Mutating a minibinder against a PadR family regulator

The starting design is a 67-residue minibinder that rests its first and fourth helices and nearby loops against a bacterial PadR family transcriptional regulator. All structures and binding outcomes here are computed predictions, not measurements.

Target sequence: MRIGKDLVAAAATPVVLGILADGESYGYAILQRISELSGGELAWSDGMLYPLLHRLERLGHVESEWRQAPGGRPRKHYRLSRQGEGVLADQRAQWNVVASVLDQVWPGGPDDRRPRLALGMG

Starting design: EELLTVDEIKDALRDGSLYNEKFFNKVKKTAGSKGSISKSEFRSLLKKYRHLLYGLTPKEIDIFVLN

Predicted structure:
Amino acid sequence: MRIGKDLVAAAATPVVLGILADGESYGYAILQRISELSGGELAWSDGMLYPLLHRLERLGHVESEWRQAPGGRPRKHYRLSRQGEGVLADQRAQWNVVASVLDQVWPGGPDDRRPRLALGMG
Amino acid sequence: EELLTVDEIKDALRDGSLYNEKFFNKVKKTAGSKGSISKSEFRSLLKKYRHLLYGLTPKEIDIFVLN
């Protein structure tokens, strides 16, 4: 299944912040995590992720620190800032509203809202 | 004098959250058939192509290359 670019772009910030809420990470590890979580269905590239990380840092939503990687190479680690925790919470609330509306308007979706025969209800 | 292979540079760029295909193509071109460049050449490429490297600062180049 191919997920459209507009949907990927709309979800990019909450995905990255959500991963960082689970722990500090660095760019390549974040890419691997996105692929793992999506079963390979989200095709993120270095060209998509790293500009976003830089922007989130400029906005104060994440913080970074250079650390020693295994093998002695410098590695740029990112963590969710206190402000970023608030942004993530707000994004989750907004996405929950969007998801709820979609579930209500899609006929025969994964969470079917149409009345169905229910035994024992009368 | 210290030589870095293309693969070592790729790993370093990923560790620094700096990997960019256009920049890496410059690295591969500079390395040629030998598959490596000096640390001095790498620093020069980083300085020349900072615009491809997501806001890399001169201080960060010093940190990144000095290891």

Residues belong to the binder unless marked as the target's. On the first helix, Arg14 hydrogen-bonds to target Tyr28, while Asp15 forms salt bridges with target Arg73 and Arg75. Loop residues Ser17, Tyr19 and Tyr54 gather around target Tyr50. On the fourth helix, Glu60, Ile63 and Phe64 lie against target Trp66, and Glu60 also pairs with target Lys76. This design is the first running best, and mutations carry forward only when they produce a new one.

Round 1 makes Ala12→Arg and Asn67→Tyr, and the design ranks worse. Tyr67 meets target Pro74, as the asparagine does. Arg12, however, brings a positive charge beside target Arg73, a likely source of repulsion, and Arg14 loses its hydrogen bond to target Tyr28.

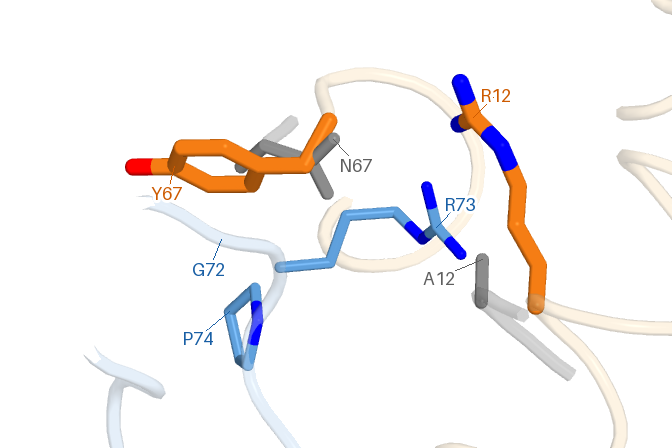
Asn67→Tyr and Ala12→Arg, with old side chains gray, new ones orange, and target Gly72, Arg73 and Pro74 blue. Only one of the repeated predictions is pictured each time, with dashes for its possible hydrogen bonds; the text counts only contacts that most of the models share.

Round 2 combines Asp15→Tyr, Ser17→Thr and Phe64→Trp, ranking worse. The larger side chains reach more of the target, including its Tyr26, Leu53 and Pro74, but the salt bridges at position 15 disappear. Added packing apparently fails to make up for lost charge pairing.

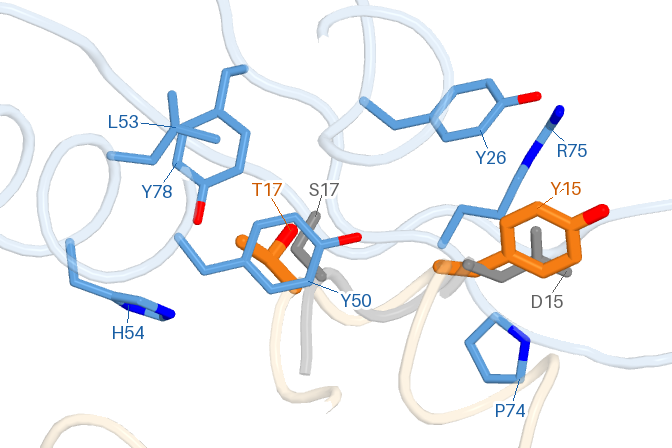
Ser17→Thr and Asp15→Tyr with target Tyr26, Tyr50, His54 and Arg75.

With Arg14→Ala and Asp15→Met, round 3 ranks far worse. The binder cannot be placed reliably, perhaps because neither nonpolar replacement can reproduce the polar bonds to target Tyr28, Arg73 and Arg75.

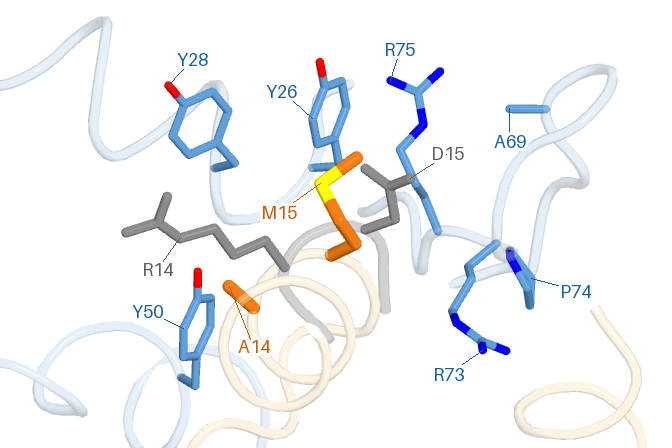
Asp15→Met and Arg14→Ala near target Tyr28, Arg73 and Arg75.

Round 4 introduces Arg14→His and Glu21→Pro and ranks better, becoming the running best. Position 14 trades its hydrogen bond to target Tyr28 for one to target Tyr50, and its ring rests against the target's Asp46 and Tyr50. Pro21, in the second helix, makes no lasting contact but may stiffen the backbone. Either mutation could be responsible.

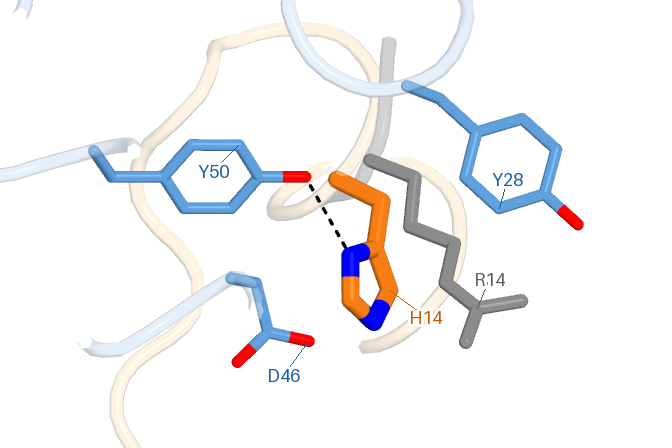
Arg14→His among target Tyr28, Asp46 and Tyr50.

Round 5 brings Leu18→Val, Asn25→Glu and Phe64→Ile. The result ranks better, so all three are kept. Ile64 stays against target Trp66, Val18 only grazes the target, and Glu25 has no stable contact. Elsewhere, Asp11 gains a hydrogen bond to target Tyr28, Ser17 meets target Lys76 and Pro21 meets target Gly47, while His14 leaves target Asp46. The binder seems to settle more favorably as a whole.

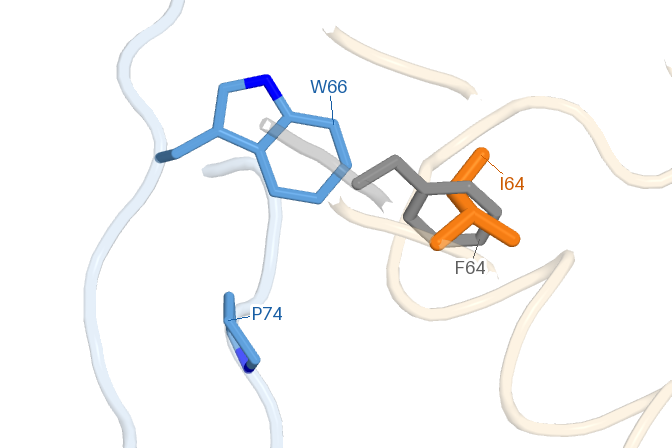
Phe64→Ile beside target Trp66 and Pro74.

His14→Lys, Gly16→Ala and Glu60→Lys leave round 6 ranking far worse. No dependable binding arrangement emerges. Plausible causes include removing the histidine ring from target Tyr50 and reversing the charge that pairs with target Lys76.

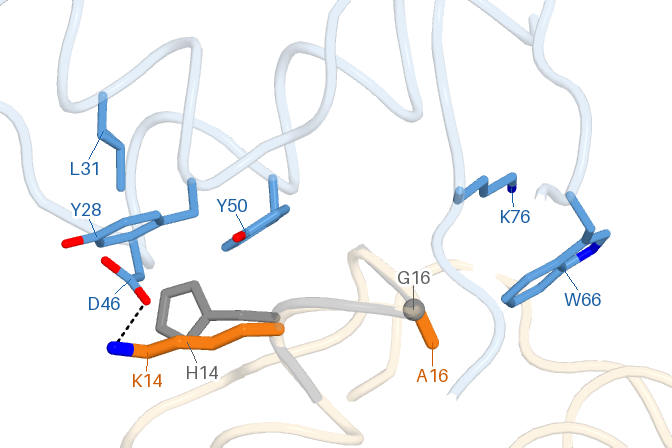
His14→Lys and Gly16→Ala with target Tyr28, Tyr50, Trp66 and Lys76.

Round 7 tries Ile9→Val, Pro21→Glu and Lys22→Glu, and ranks worse. Of the replaced residues, only Pro21 steadily touches the target, at its Gly47. That contact goes, as do those of Asp11 with target Tyr28 and Ser17 with target Lys76, suggesting that proline helps seat this region.

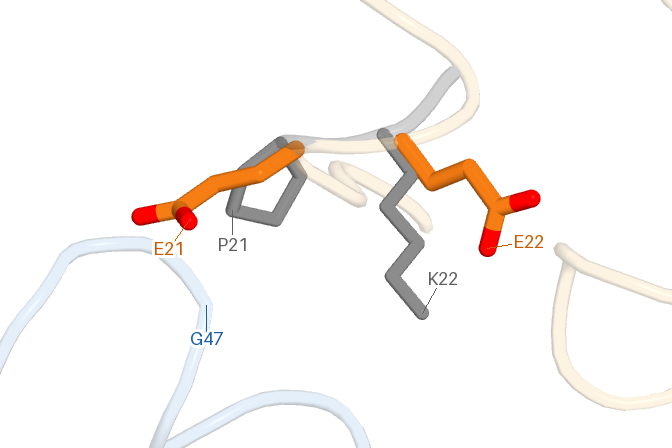
Pro21→Glu and Lys22→Glu with target Gly47.

In round 8, Asp11→Arg, Tyr54→Phe and Ile64→Phe together rank worse. The phenylalanines retain their predecessors' partners, so suspicion falls on Arg11, which gives up the hydrogen bond to target Tyr28 and approaches the like-charged target Arg75. The salt bridge from Asp15 to target Arg73 also breaks.

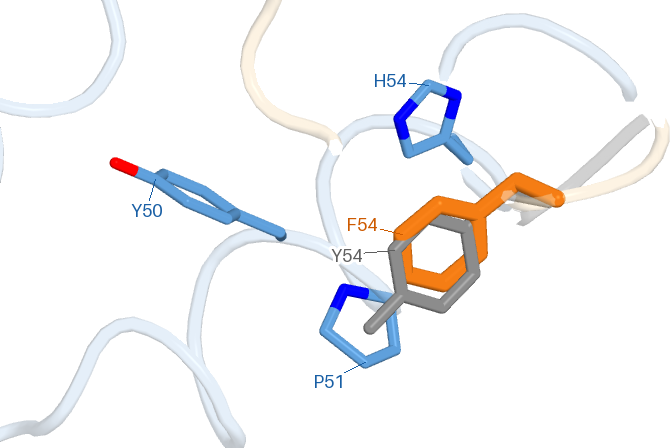
Tyr54→Phe against target Tyr50, Pro51 and His54.

Round 9, with His14→Trp, Asp15→Tyr and Pro21→Leu, ranks far worse. Trp14 bonds to target Tyr50 only through a backbone interaction, Tyr15 lies along the target's arginines without balancing their charge, and Leu21 misses target Gly47. Greater bulk appears to be a poor substitute for specific contacts here.

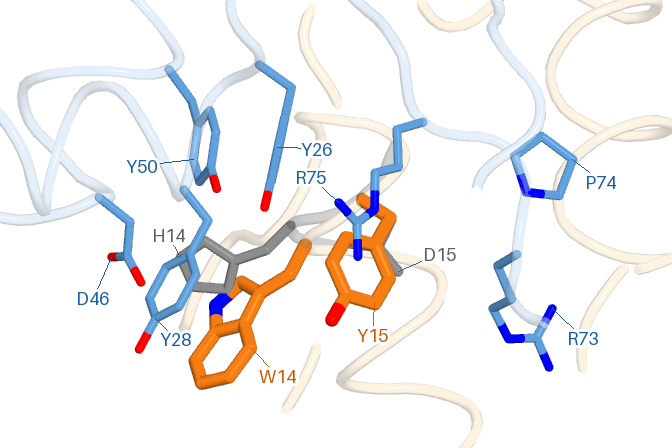
Asp15→Tyr and His14→Trp near target Tyr26, Tyr50, Arg73 and Arg75.

Round 10 pairs Lys22→Glu with Ser38→Thr and ranks about the same, leaving the running best unchanged. Neither position engages the target before or after. This makes Lys22→Glu a less likely cause of the setback in round 7.

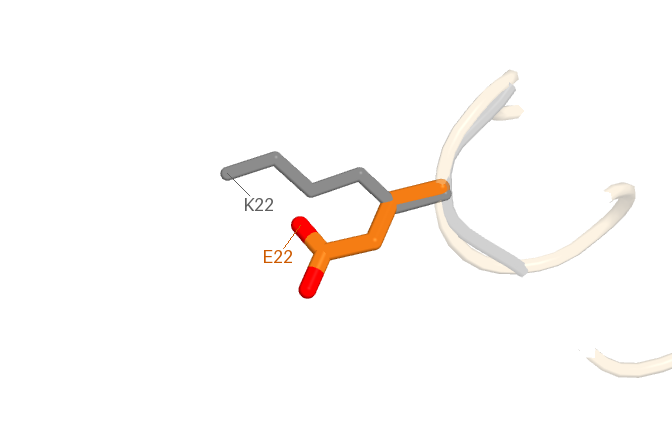
Lys22→Glu, with no target residue near enough to show.

Round 11 makes Lys10→Tyr, Ser17→Tyr and Tyr19→His, and the design ranks far worse. Its placement on the target becomes uncertain. In the running best, little Ser17 nestles among target Tyr50, Lys76 and Tyr78, where a tyrosine may not fit, though disturbing Tyr19 against target Asp46 and Tyr50 could also matter.

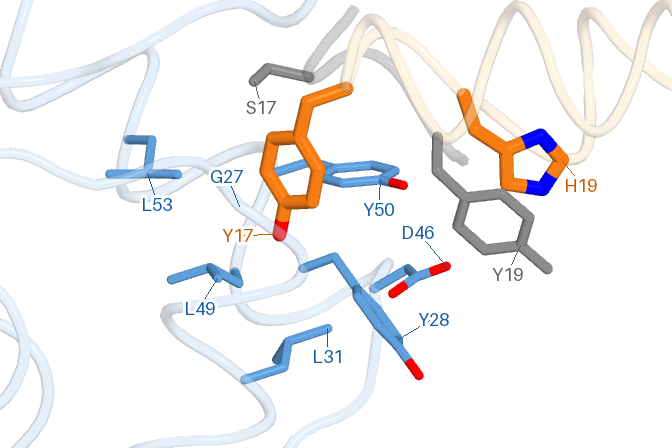
Ser17→Tyr and Tyr19→His with target Tyr28, Asp46, Tyr50 and Leu53.

Tyr54→Ile and Glu60→Leu follow in round 12, which ranks worse. Ile54 still meets target Pro51 and His54 but no longer reaches target Tyr50. Leu60 remains on target Trp66 without the salt bridge to target Lys76, and Ile64 slips off that tryptophan. Lost aromatic reach and lost charge may both contribute.

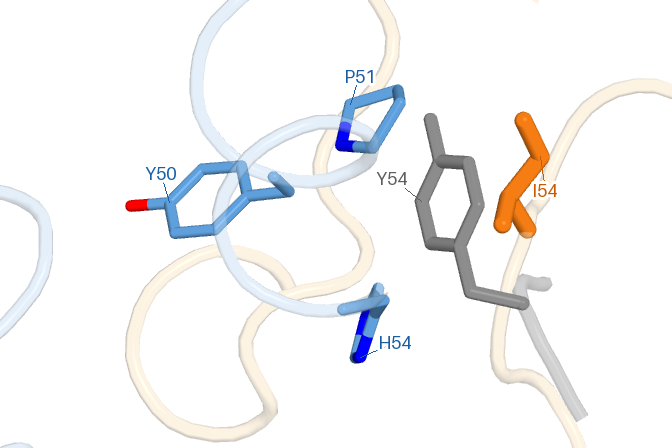
Tyr54→Ile beside target Tyr50, Pro51 and His54.

Round 13 applies His14→Arg, Pro21→Glu and Leu56→Ile and ranks far worse. Arg14 forms a salt bridge with target Asp46 but abandons target Tyr50, Glu21 loses target Gly47, and Asp11 no longer bonds to target Tyr28. Ile56 makes no steady contact, so undoing round 4 is the likelier cause.

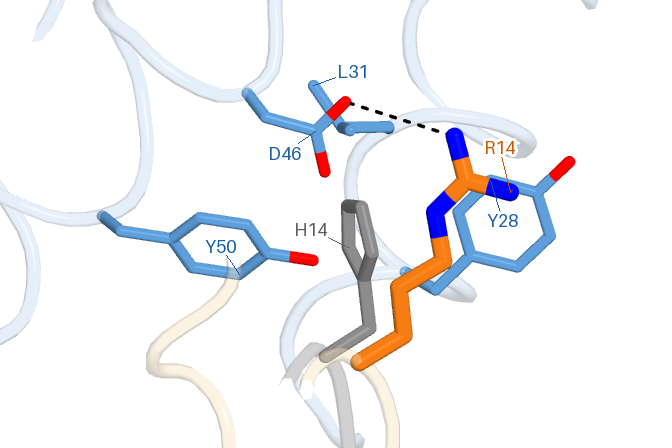
His14→Arg among target Tyr28, Leu31, Asp46 and Tyr50.

After His14→Leu, Asp15→Asn and Ile63→Val, round 14 ranks far worse. Val63 keeps the same partners. Leu14 touches target Tyr50 without a hydrogen bond, and Asn15, shaped like aspartate but neutral, forms no salt bridge. Similar size without the polar chemistry seems insufficient.

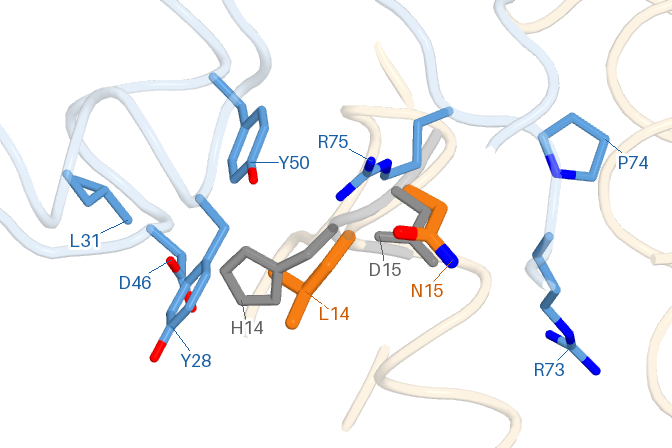
Asp15→Asn and His14→Leu near target Tyr28, Tyr50, Arg73 and Arg75.

Round 15 tests Asp15→His, Tyr19→Phe and Tyr54→Glu, a combination that ranks far worse. Phe19 preserves its packing, but His15 loses the salt bridges to the target's arginines. Glu54 pairs with target Arg58 while surrendering the ring contacts with target Tyr50 and Pro51, and this new pairing apparently cannot cover the losses.

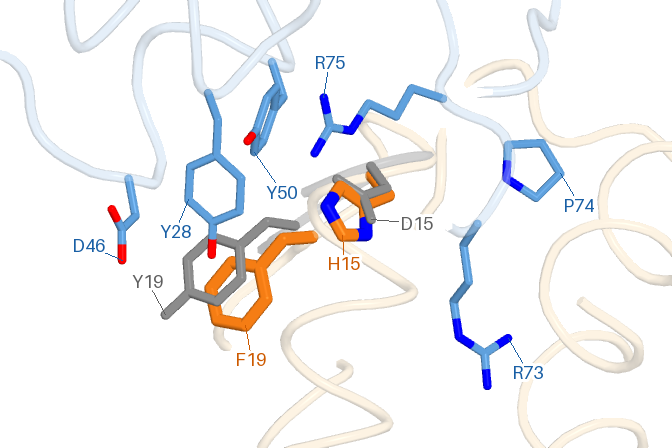
Asp15→His and Tyr19→Phe with target Tyr28, Asp46, Tyr50 and Arg75.

Round 16 introduces Lys47→Glu, Leu56→Ile and Leu66→Asn. It ranks better and becomes the running best. None of these positions holds a contact with the target, before or after. Glu60 gains a hydrogen bond to target Trp66, but the contacts do not otherwise explain the improvement.

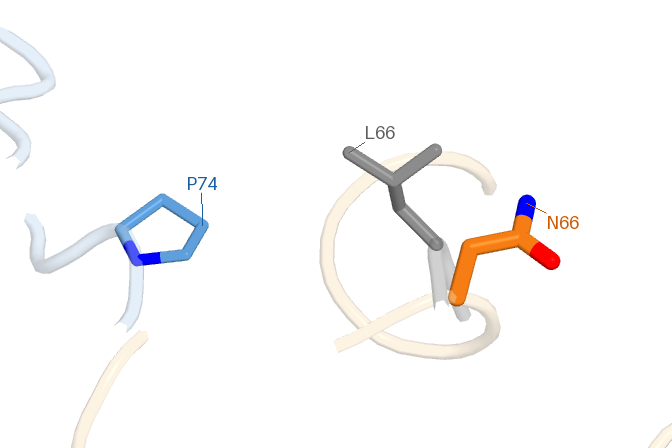
Leu66→Asn with target Pro74.

With Asp11→Ala, Asp15→Glu and Asn67→Asp, round 17 ranks far worse. Ala11 cannot hydrogen-bond to target Tyr28, and Asp67 lets go of target Arg73 and Pro74. The longer Glu15 retains the salt bridge to target Arg75 but not to target Arg73, so length may matter as well as charge.

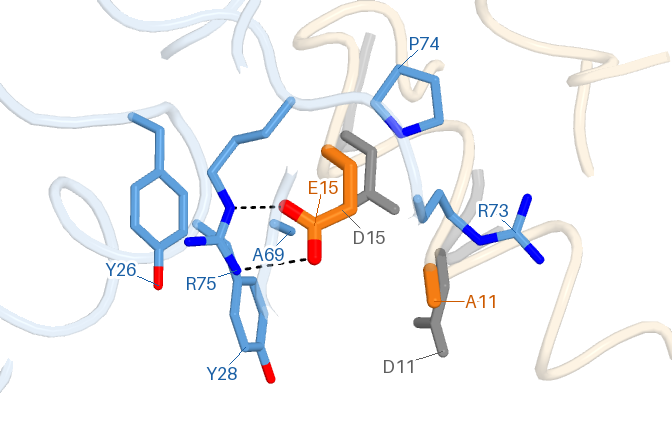
Asp15→Glu and Asp11→Ala near target Tyr28, Arg73 and Arg75.

Round 18 combines Lys10→Arg, Pro21→Gly and Ile64→Thr, ranking worse. Position 10 loses a glancing contact, Gly21 leaves target Asp46 and Gly47, and Thr64 leaves target Trp66. A more flexible backbone and a smaller, more polar side chain could each loosen the fit.

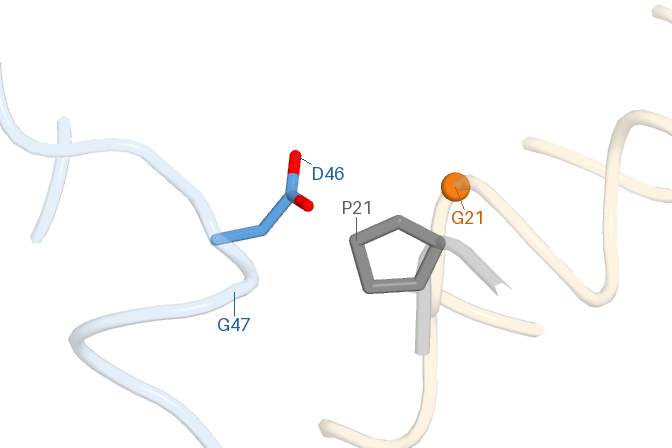
Pro21→Gly beside target Asp46 and Gly47.

The overall best is the design from round 16, which ranks far better than the start and has a confidently predicted interface. It carries Arg14→His, Leu18→Val, Glu21→Pro, Asn25→Glu, Lys47→Glu, Leu56→Ile, Phe64→Ile and Leu66→Asn.

Final design: EELLTVDEIKDALHDGSVYNPKFFEKVKKTAGSKGSISKSEFRSLLEKYRHLLYGITPKEIDIIVNN

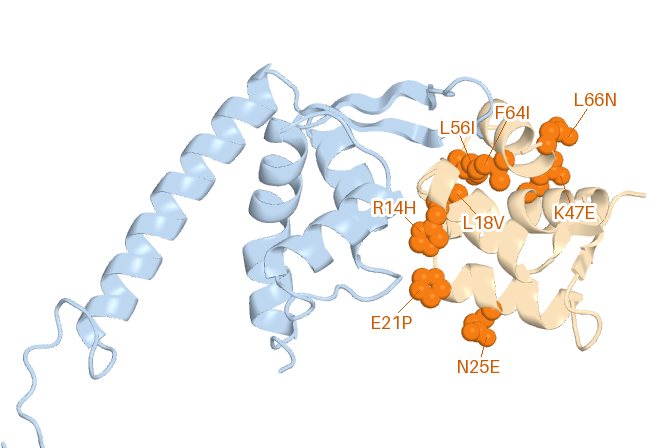
The final complex, with the target pale blue, the binder pale orange and side chains that differ from the start as orange spheres.

Because the mutations come in groups, each position's preference is an inference. On the first helix, the predictions favor a short acid at position 15 for target Arg73 and Arg75, histidine at 14 to pack against and hydrogen-bond to target Tyr50, and aspartate at 11 for target Tyr28. Just beyond, they favor a small serine at 17 and proline at 21 against target Asp46 and Gly47. Aromatic rings at 19 and 54 cover target Tyr50. Around target Trp66, the favored arrangement is hydrophobic isoleucines at 63 and 64, with glutamate at 60 also reaching target Lys76 and asparagine at 67 resting on target Arg73 and Pro74.

The predictions disfavor positive charge at 11, 12 or 60 near the target's basic residues, bulk at 17, and every tested replacement of His14, Asp15 or Pro21. Extra packing or a new salt bridge does not improve predicted binding when it comes at the expense of these contacts.